# Side-chain changes in a minibinder against an ArsR-type domain

The target was an HTH arsR-type domain-containing protein from Enterobacterales.

Target sequence: MHDLSDEFQRANEAQFFLKSISNPSRLLILCALMKTPGLSNSEIATLCGLSVSSTSQYLVKMIDIGILERKKTGKEAHYSIKDERVIEVLTILKKIF

Starting binder sequence: SKELAKEAVKAFEKVIEEGLSKEEFLVELLLLVAKFGDDDFDGDDDFDPNSEFSQVLNLSLIFMMFYFDGKREKAEYIKKKLEEIANQ

Computed backbone of the complex, before any changes:
């Protein structure tokens, strides 16, 4: 097989993306945010059946890797999906289920 | 990883036989990662670029790149490599 280094680099980036959003709790959070952008941590935790601390850990990581963005308006931070590729994938996922 | 490879081959066959789009194939891969993946992936963690799971996923993504670019001989080569893993 010839040099596949470009394909491997792009595959690694795609793999990183898939792994970043494949965790079931992350997927629940992302689905909630696709339906209702701008939820706070506590609203997300309630909707997804997660503790506030677990929700915070998932949110921090997803912001760090560029999936989500955070805005503080007033006393609480509010979250929305930043990476449009997530919307594309989740739209198809919802059509299947 | 043998079971993951078998499921990836099934996804390849759906692409070929049922005409899945590239995005539909990515969703199939996402579901496989959710089913077989490690719960503690944190991006920058030291993970597993060489694990059998990562190699199967990379082969699946490279199949997608070749297949949807019309490079069918290369895509078939990748599919055969994954079938070898699935049948070990």

All structures and binding effects were predicted by computation, and none was measured.

## 1. E23D

Where E23D was made, the binder's predicted affinity was essentially preserved. The shorter acid, in helix 2, still lay against target I92, suggesting that this contact did not need glutamate's length. Elsewhere, binder M65 lost contact with target E7. The starting design remained the reference.

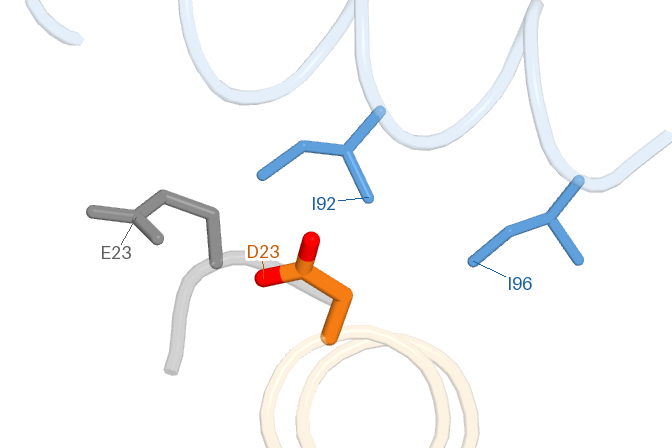
Binder change E23D beside target I92 and I96, with the old side chain in gray, the new one in orange and target residues in blue. Throughout, dashed lines are the polar contacts of just the one model drawn; the text goes by what most predictions agree on, which may be fewer bonds.

## 2. D44P

For D44P, the predicted change in binding was negligible. The loop aspartate had only grazed target F16, whereas proline rested against it. Proline can pair well with an aromatic ring, but the added contact brought no evident benefit, and the change was not kept.

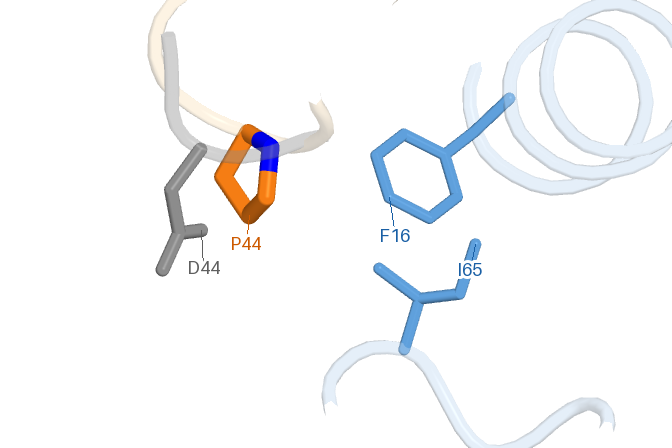
Binder change D44P with target F16 and I65.

## 3. D39S and F47Y

Computation for D39S with F47Y gave about the same binding as the reference. In the binder's loop, S39 formed a backbone hydrogen bond with target N23, which D39 had hardly reached. Y47 hydrogen-bonded to target N12, whereas F47 had lacked a steady partner. Such bonds may only repay the cost of displacing water. Neither change was retained.

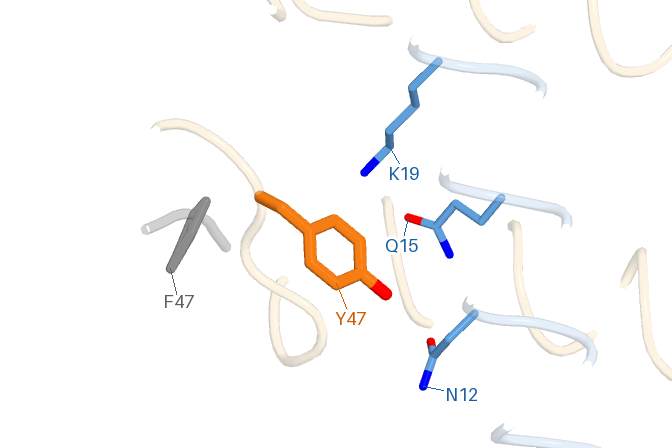
Binder change F47Y with target N12, Q15 and K19.

## 4. V27A and L30F

With V27A and L30F in helix 2, predicted affinity held level. Binder V27 had packed against target V89, I92 and L93, but alanine only skimmed this nonpolar patch. F30 kept the leucine's contacts with target I21 and S22, lost L18, and reached L27 and L93. The larger residue may have offset the smaller one. The reference stood.

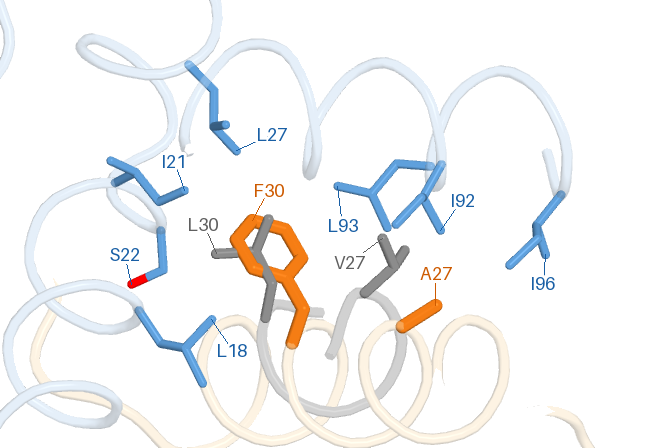
Binder changes L30F and V27A with target L18, I21, S22, L27, I92, L93 and I96.

## 5. V27Q

The predicted effect of V27Q was a decrease in binding. No reliable bound arrangement emerged, so the glutamine's contacts were unknown. Target V89, I92 and L93, the valine's partners, offer no side-chain hydrogen bonds, and a polar amide was probably a poor match. Valine was kept.

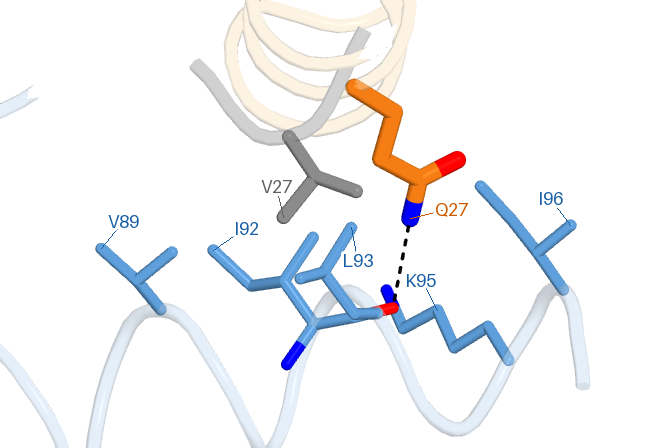
Binder change V27Q with target V89, I92, L93, K95 and I96.

## 6. E24K, L26F and F47Y

Binding computed for E24K, L26F and F47Y together was largely unaltered. Binder position 24 stayed at the fringe of target I92 despite the charge reversal. L26 had merely brushed target L18, while F26 engaged F17, L18 and V89. Y47 hydrogen-bonded to target N12 and leaned on N12 and Q15, and binder L61 gained target L18. These additions did not explain the flat result, and the mutant was set aside.

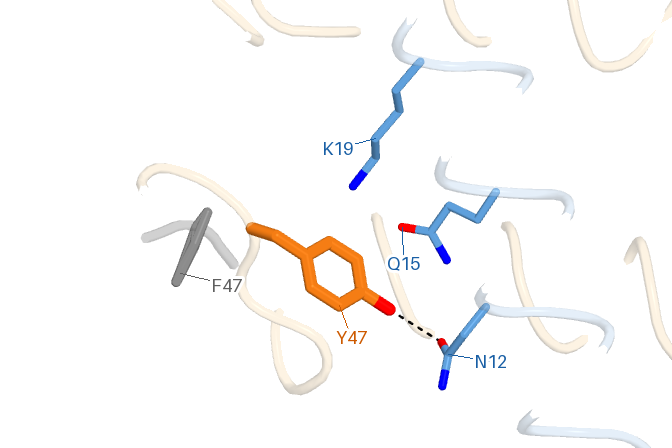
Binder change F47Y with target N12, Q15 and K19.

## 7. L31H and G43M

Where L31H and G43M were made, predicted affinity slipped, and the mutant could not be placed on the target with confidence. In the reference, helix 2 residue L31 lay at the edge of target L93 and F97, and loop residue G43 just reached target F16. Histidine may have been too polar, or the loop may have needed glycine's flexibility. The changes were not separated, and both were dropped.

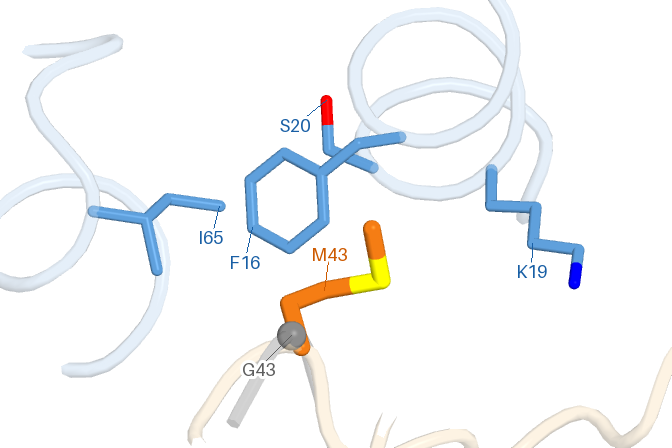
Binder change G43M with target F16, K19, S20 and I65.

## 8. F12A, L26F and L30F

For F12A, L26F and L30F, no clear shift in binding was predicted. Binder position 12, in helix 1, made no lasting target contact as either residue. F26 spread over target A14, F17, L18 and V89, while F30 added target L27 and L93 to the leucine's partners. The broader nonpolar coverage did not displace the reference.

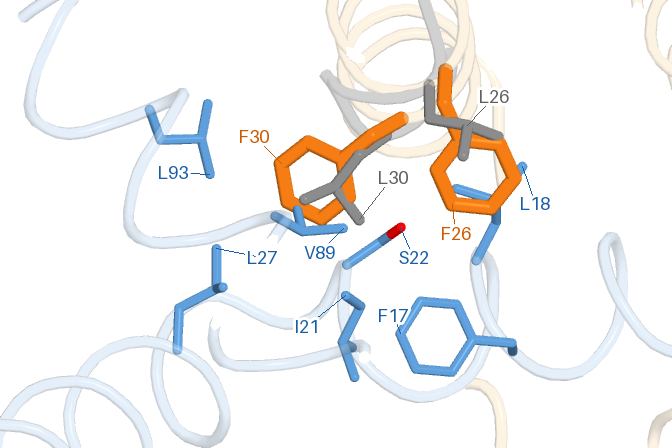
Binder changes L30F and L26F with target F17, L18, I21, S22, L27, V89 and L93.

## 9. L26F, L30F and D39S

Computation for L26F, L30F and D39S again gave binding comparable to the reference. The rings met the same target residues as in mutant 8, and binder S39 made its backbone hydrogen bond with target N23. Because binder F12 was intact here, its removal was unlikely to have masked a gain in mutant 8. Nothing was carried forward.

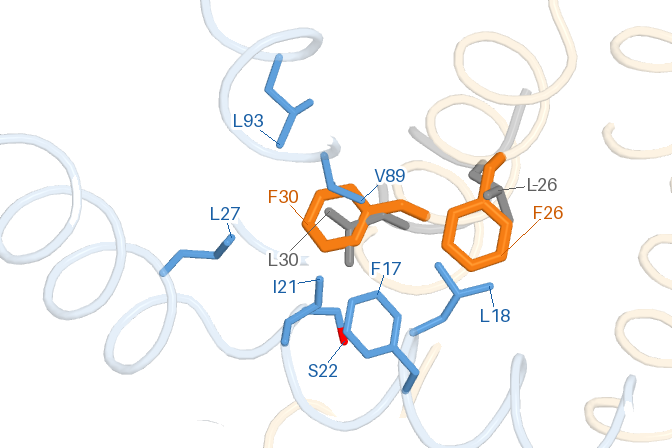
Binder changes L30F and L26F with target F17, L18, I21, S22, L27, V89 and L93.

## 10. D39S

With D39S alone, predicted affinity stayed about where it was. A faint contact with target N23 again became a backbone hydrogen bond, which thus appeared to be worth little by itself. The starting design was still the reference.

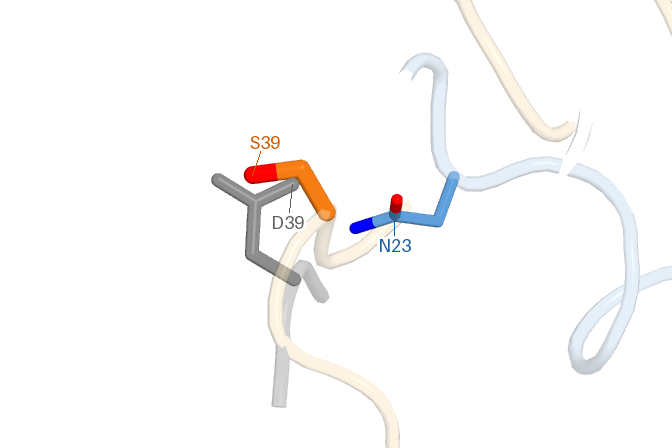
Binder change D39S with target N23.

## 11. E23D, V33I and D45K

The predicted effect of E23D, V33I and D45K was an increase in binding. In helix 2, I33 retained the valine's contacts with target K19 and S22 and extended to L18, as might be expected from an extra carbon. Binder D23 stayed on target I92, and binder V27 gained target F97. Loop position 45 had no steady partner before or after, although lysine made the acidic loop less negative. E23D alone had been neutral, but no single change could be credited. This mutant became the reference.

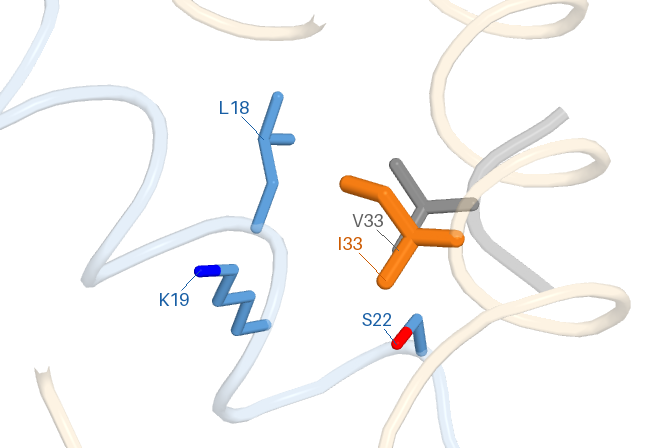
Binder change V33I with target L18, K19 and S22.

## 12. V27E

Binding computed for V27E was much weaker. Glutamate occupied the valine's place against target L93, I96 and F97, and binder M65 lost target E7. The local partners were unchanged, so the likely cost was removing a charge from water into nonpolar surroundings, consistent with V27Q. The change was rejected.

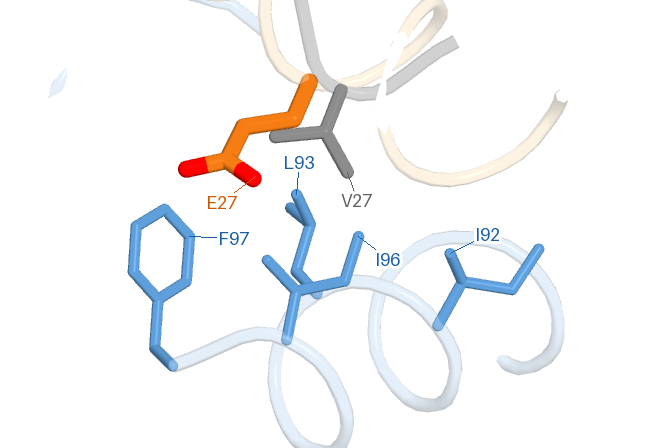
Binder change V27E with target I92, L93, I96 and F97.

## 13. L30Q, F41Y and F47L

Where L30Q, F41Y and F47L were made, predicted affinity fell sharply, and no dependable complex was obtained. In the reference, binder L30 contacted target L18 and I21. Binder F41 lay on target F16, K19 and S20, with a backbone hydrogen bond to R26, and binder F47 now covered target N12, Q15 and F16. Added polarity at 30 or 41, or loss of the ring at 47, could each have been responsible. None was kept.

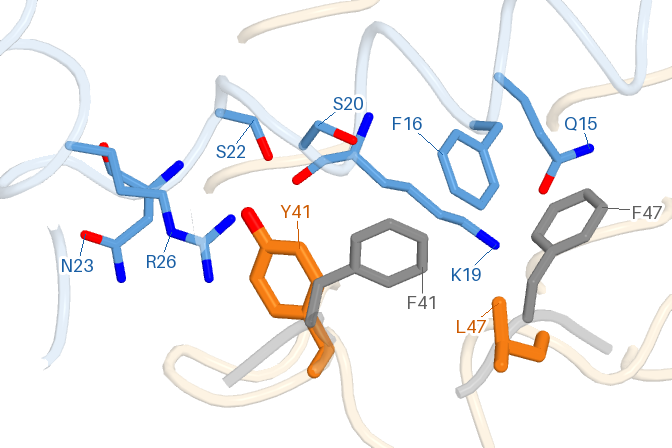
Binder changes F41Y and F47L, laid onto the earlier design's pose, with target Q15, F16, K19, S20, S22, N23 and R26.

## 14. L26F and L30F

For L26F with L30F, the predicted change in binding was an increase. Binder position 26 went from touching target L18 alone to also covering V89 and I92. Position 30 kept target L18 and I21 and added S22, L27 and L93. Binder D23 gained a salt bridge with target K95, while binder I33 lost target S22 and binder M65 lost target R10 and A11.

The rings plausibly filled this largely nonpolar surface better. They had given no gain in mutants 8 and 9, however, so their benefit may have depended on the changes from mutant 11. This mutant became the reference.

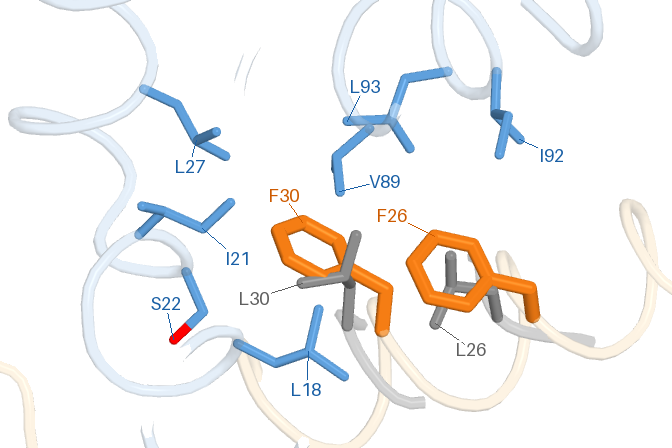
Binder changes L30F and L26F with target L18, I21, S22, L27, V89, I92 and L93.

## 15. F47H

Computation for F47H gave essentially unaltered binding. Histidine kept the phenylalanine's packing against target Q15 and F16 and hydrogen-bonded to N12 and K19. Binder N58 meanwhile lost its own bond to target N12, so the exchange may have balanced out. F47 was retained.

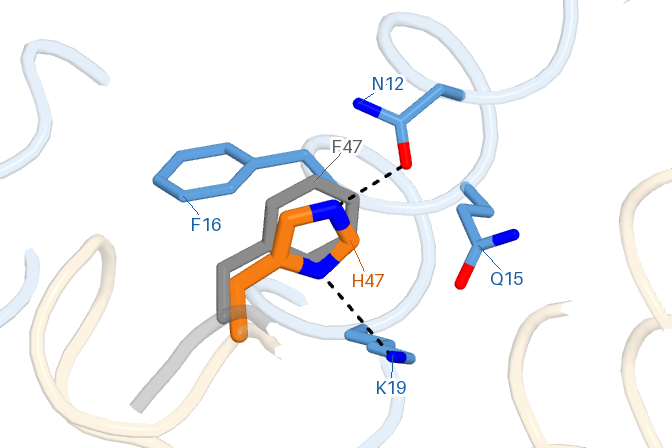
Binder change F47H with target N12, Q15, F16 and K19.

## 16. D23M and G43Q

With D23M and G43Q, predicted affinity dropped steeply. M23 lay against target E88 and I92 but could not keep the salt bridge to K95. Q43 pressed on target F16 and I65, which glycine had scarcely met. Binder F26 traded target I92 for A14, binder V27 traded target I96 and F97 for I92, and binder D44 paired with target K61. Helix 2 therefore seemed to have shifted. Mutant 7 had also replaced G43 and fared worse, but neither mutant isolated that position. The reference was unchanged.

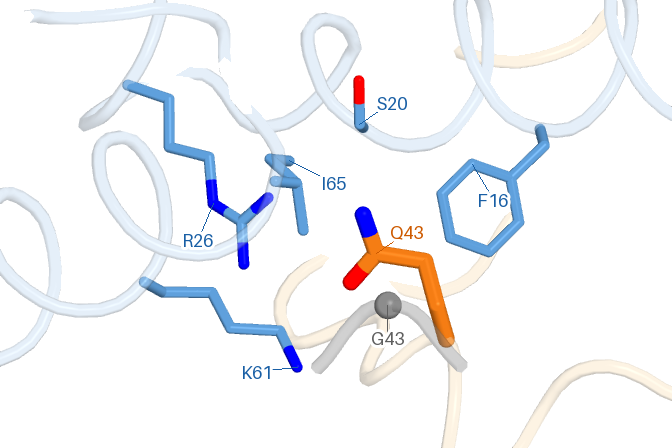
Binder change G43Q with target F16, S20, R26, K61 and I65.

## 17. D42Q

Little or no change in binding was predicted for D42Q. The neutral amide gave up the loop aspartate's salt bridge to target K61 and stayed only loosely near R26 and K61. Binder D40 formed a salt bridge with target R26, perhaps compensating. The change was not adopted.

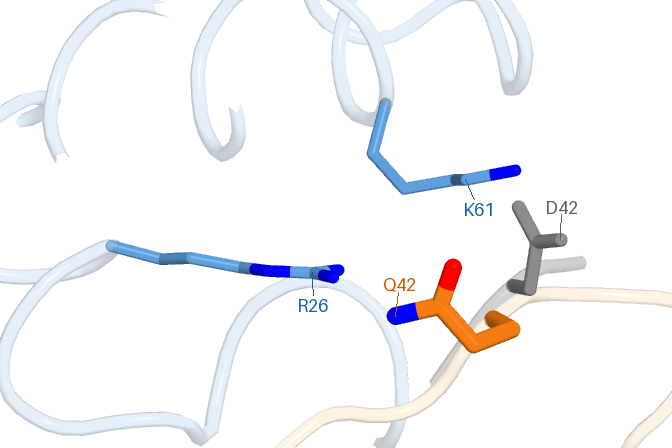
Binder change D42Q with target R26 and K61.

## 18. V27A and D44E

Binding computed for V27A with D44E was similar to that of the reference. A27 lost target L93 but kept I96 and F97, and the longer E44 settled against target F16. Binder D23 lost its salt bridge to target K95. As in mutant 4, a smaller nonpolar residue at 27 appeared tolerable. Neither change was kept.

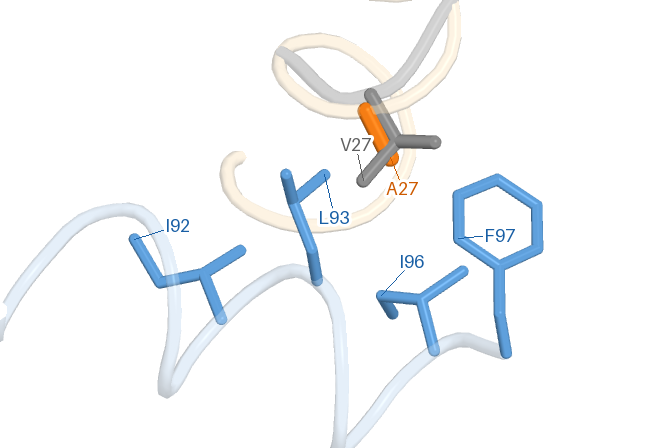
Binder change V27A with target I92, L93, I96 and F97.

## 19. L57I

Where L57I was made, predicted affinity climbed. In helix 3, both isomers packed against target Q15, so the direct contact did not explain the gain. Binder D40 acquired a salt bridge with target K61 and binder F47 reached target K19, while binder S54 lost its hydrogen bond to that lysine. Isoleucine's branching near the backbone may have adjusted neighboring packing. The change was retained.

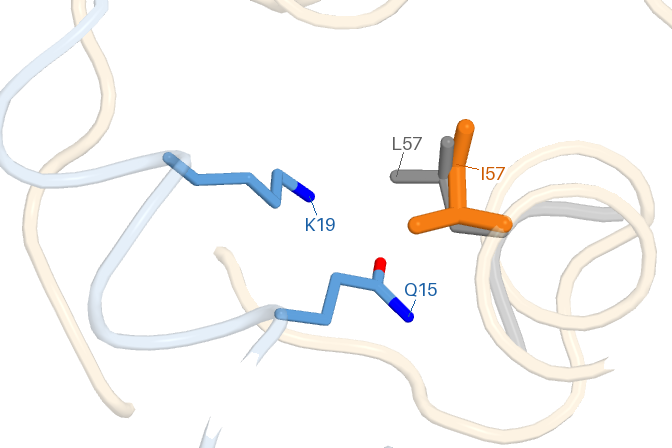
Binder change L57I with target Q15 and K19.

## Final design and interface preferences

Mutant 19 was the best design, carrying E23D, L26F, L30F, V33I, D45K and L57I. It was predicted to bind far better than the starting design, with a confidently modelled interface.

Final binder sequence: SKELAKEAVKAFEKVIEEGLSKDEFFVELFLLIAKFGDDDFDGDKDFDPNSEFSQVINLSLIFMMFYFDGKREKAEYIKKKLEEIANQ

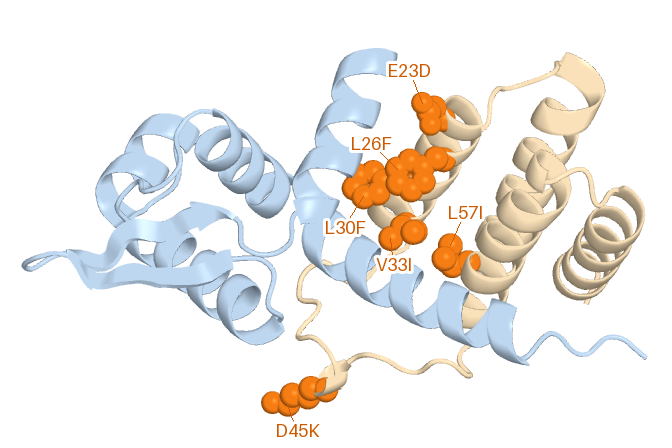
The final complex, with the target in pale blue, the binder in pale orange and side chains that differ from the start as orange spheres.

The predictions favored a nonpolar face on binder helix 2, set against target L18, I21, L27, V89, I92, L93, I96 and F97. Phenylalanines at binder positions 26 and 30 helped together once D23, I33 and K45 were present. Position 27 suited a small nonpolar side chain, and an acid at 23 could reach target K95.

In the binder's loop, the favored design kept rings at 41 and 47 around target F16 and K19, with acids available for target K61 or R26. On helix 3, it placed isoleucine at 57 against target Q15 and the polar S54 and N58 within hydrogen-bonding reach of Q15 and, for N58, N12. Binder L61, I62, M65 and F66 covered the target's N-terminal stretch from L4 to Q15. Of these helix 3 positions, only 57 was varied.

The predictions most clearly disfavored an amide or acid at binder position 27. Replacing G43, or adding polarity at 30, 31 or 41, was also suspect, though these were tested only in combination. Extra hydrogen bonds from 39 or 47 and extra packing from 44 offered no predicted advantage.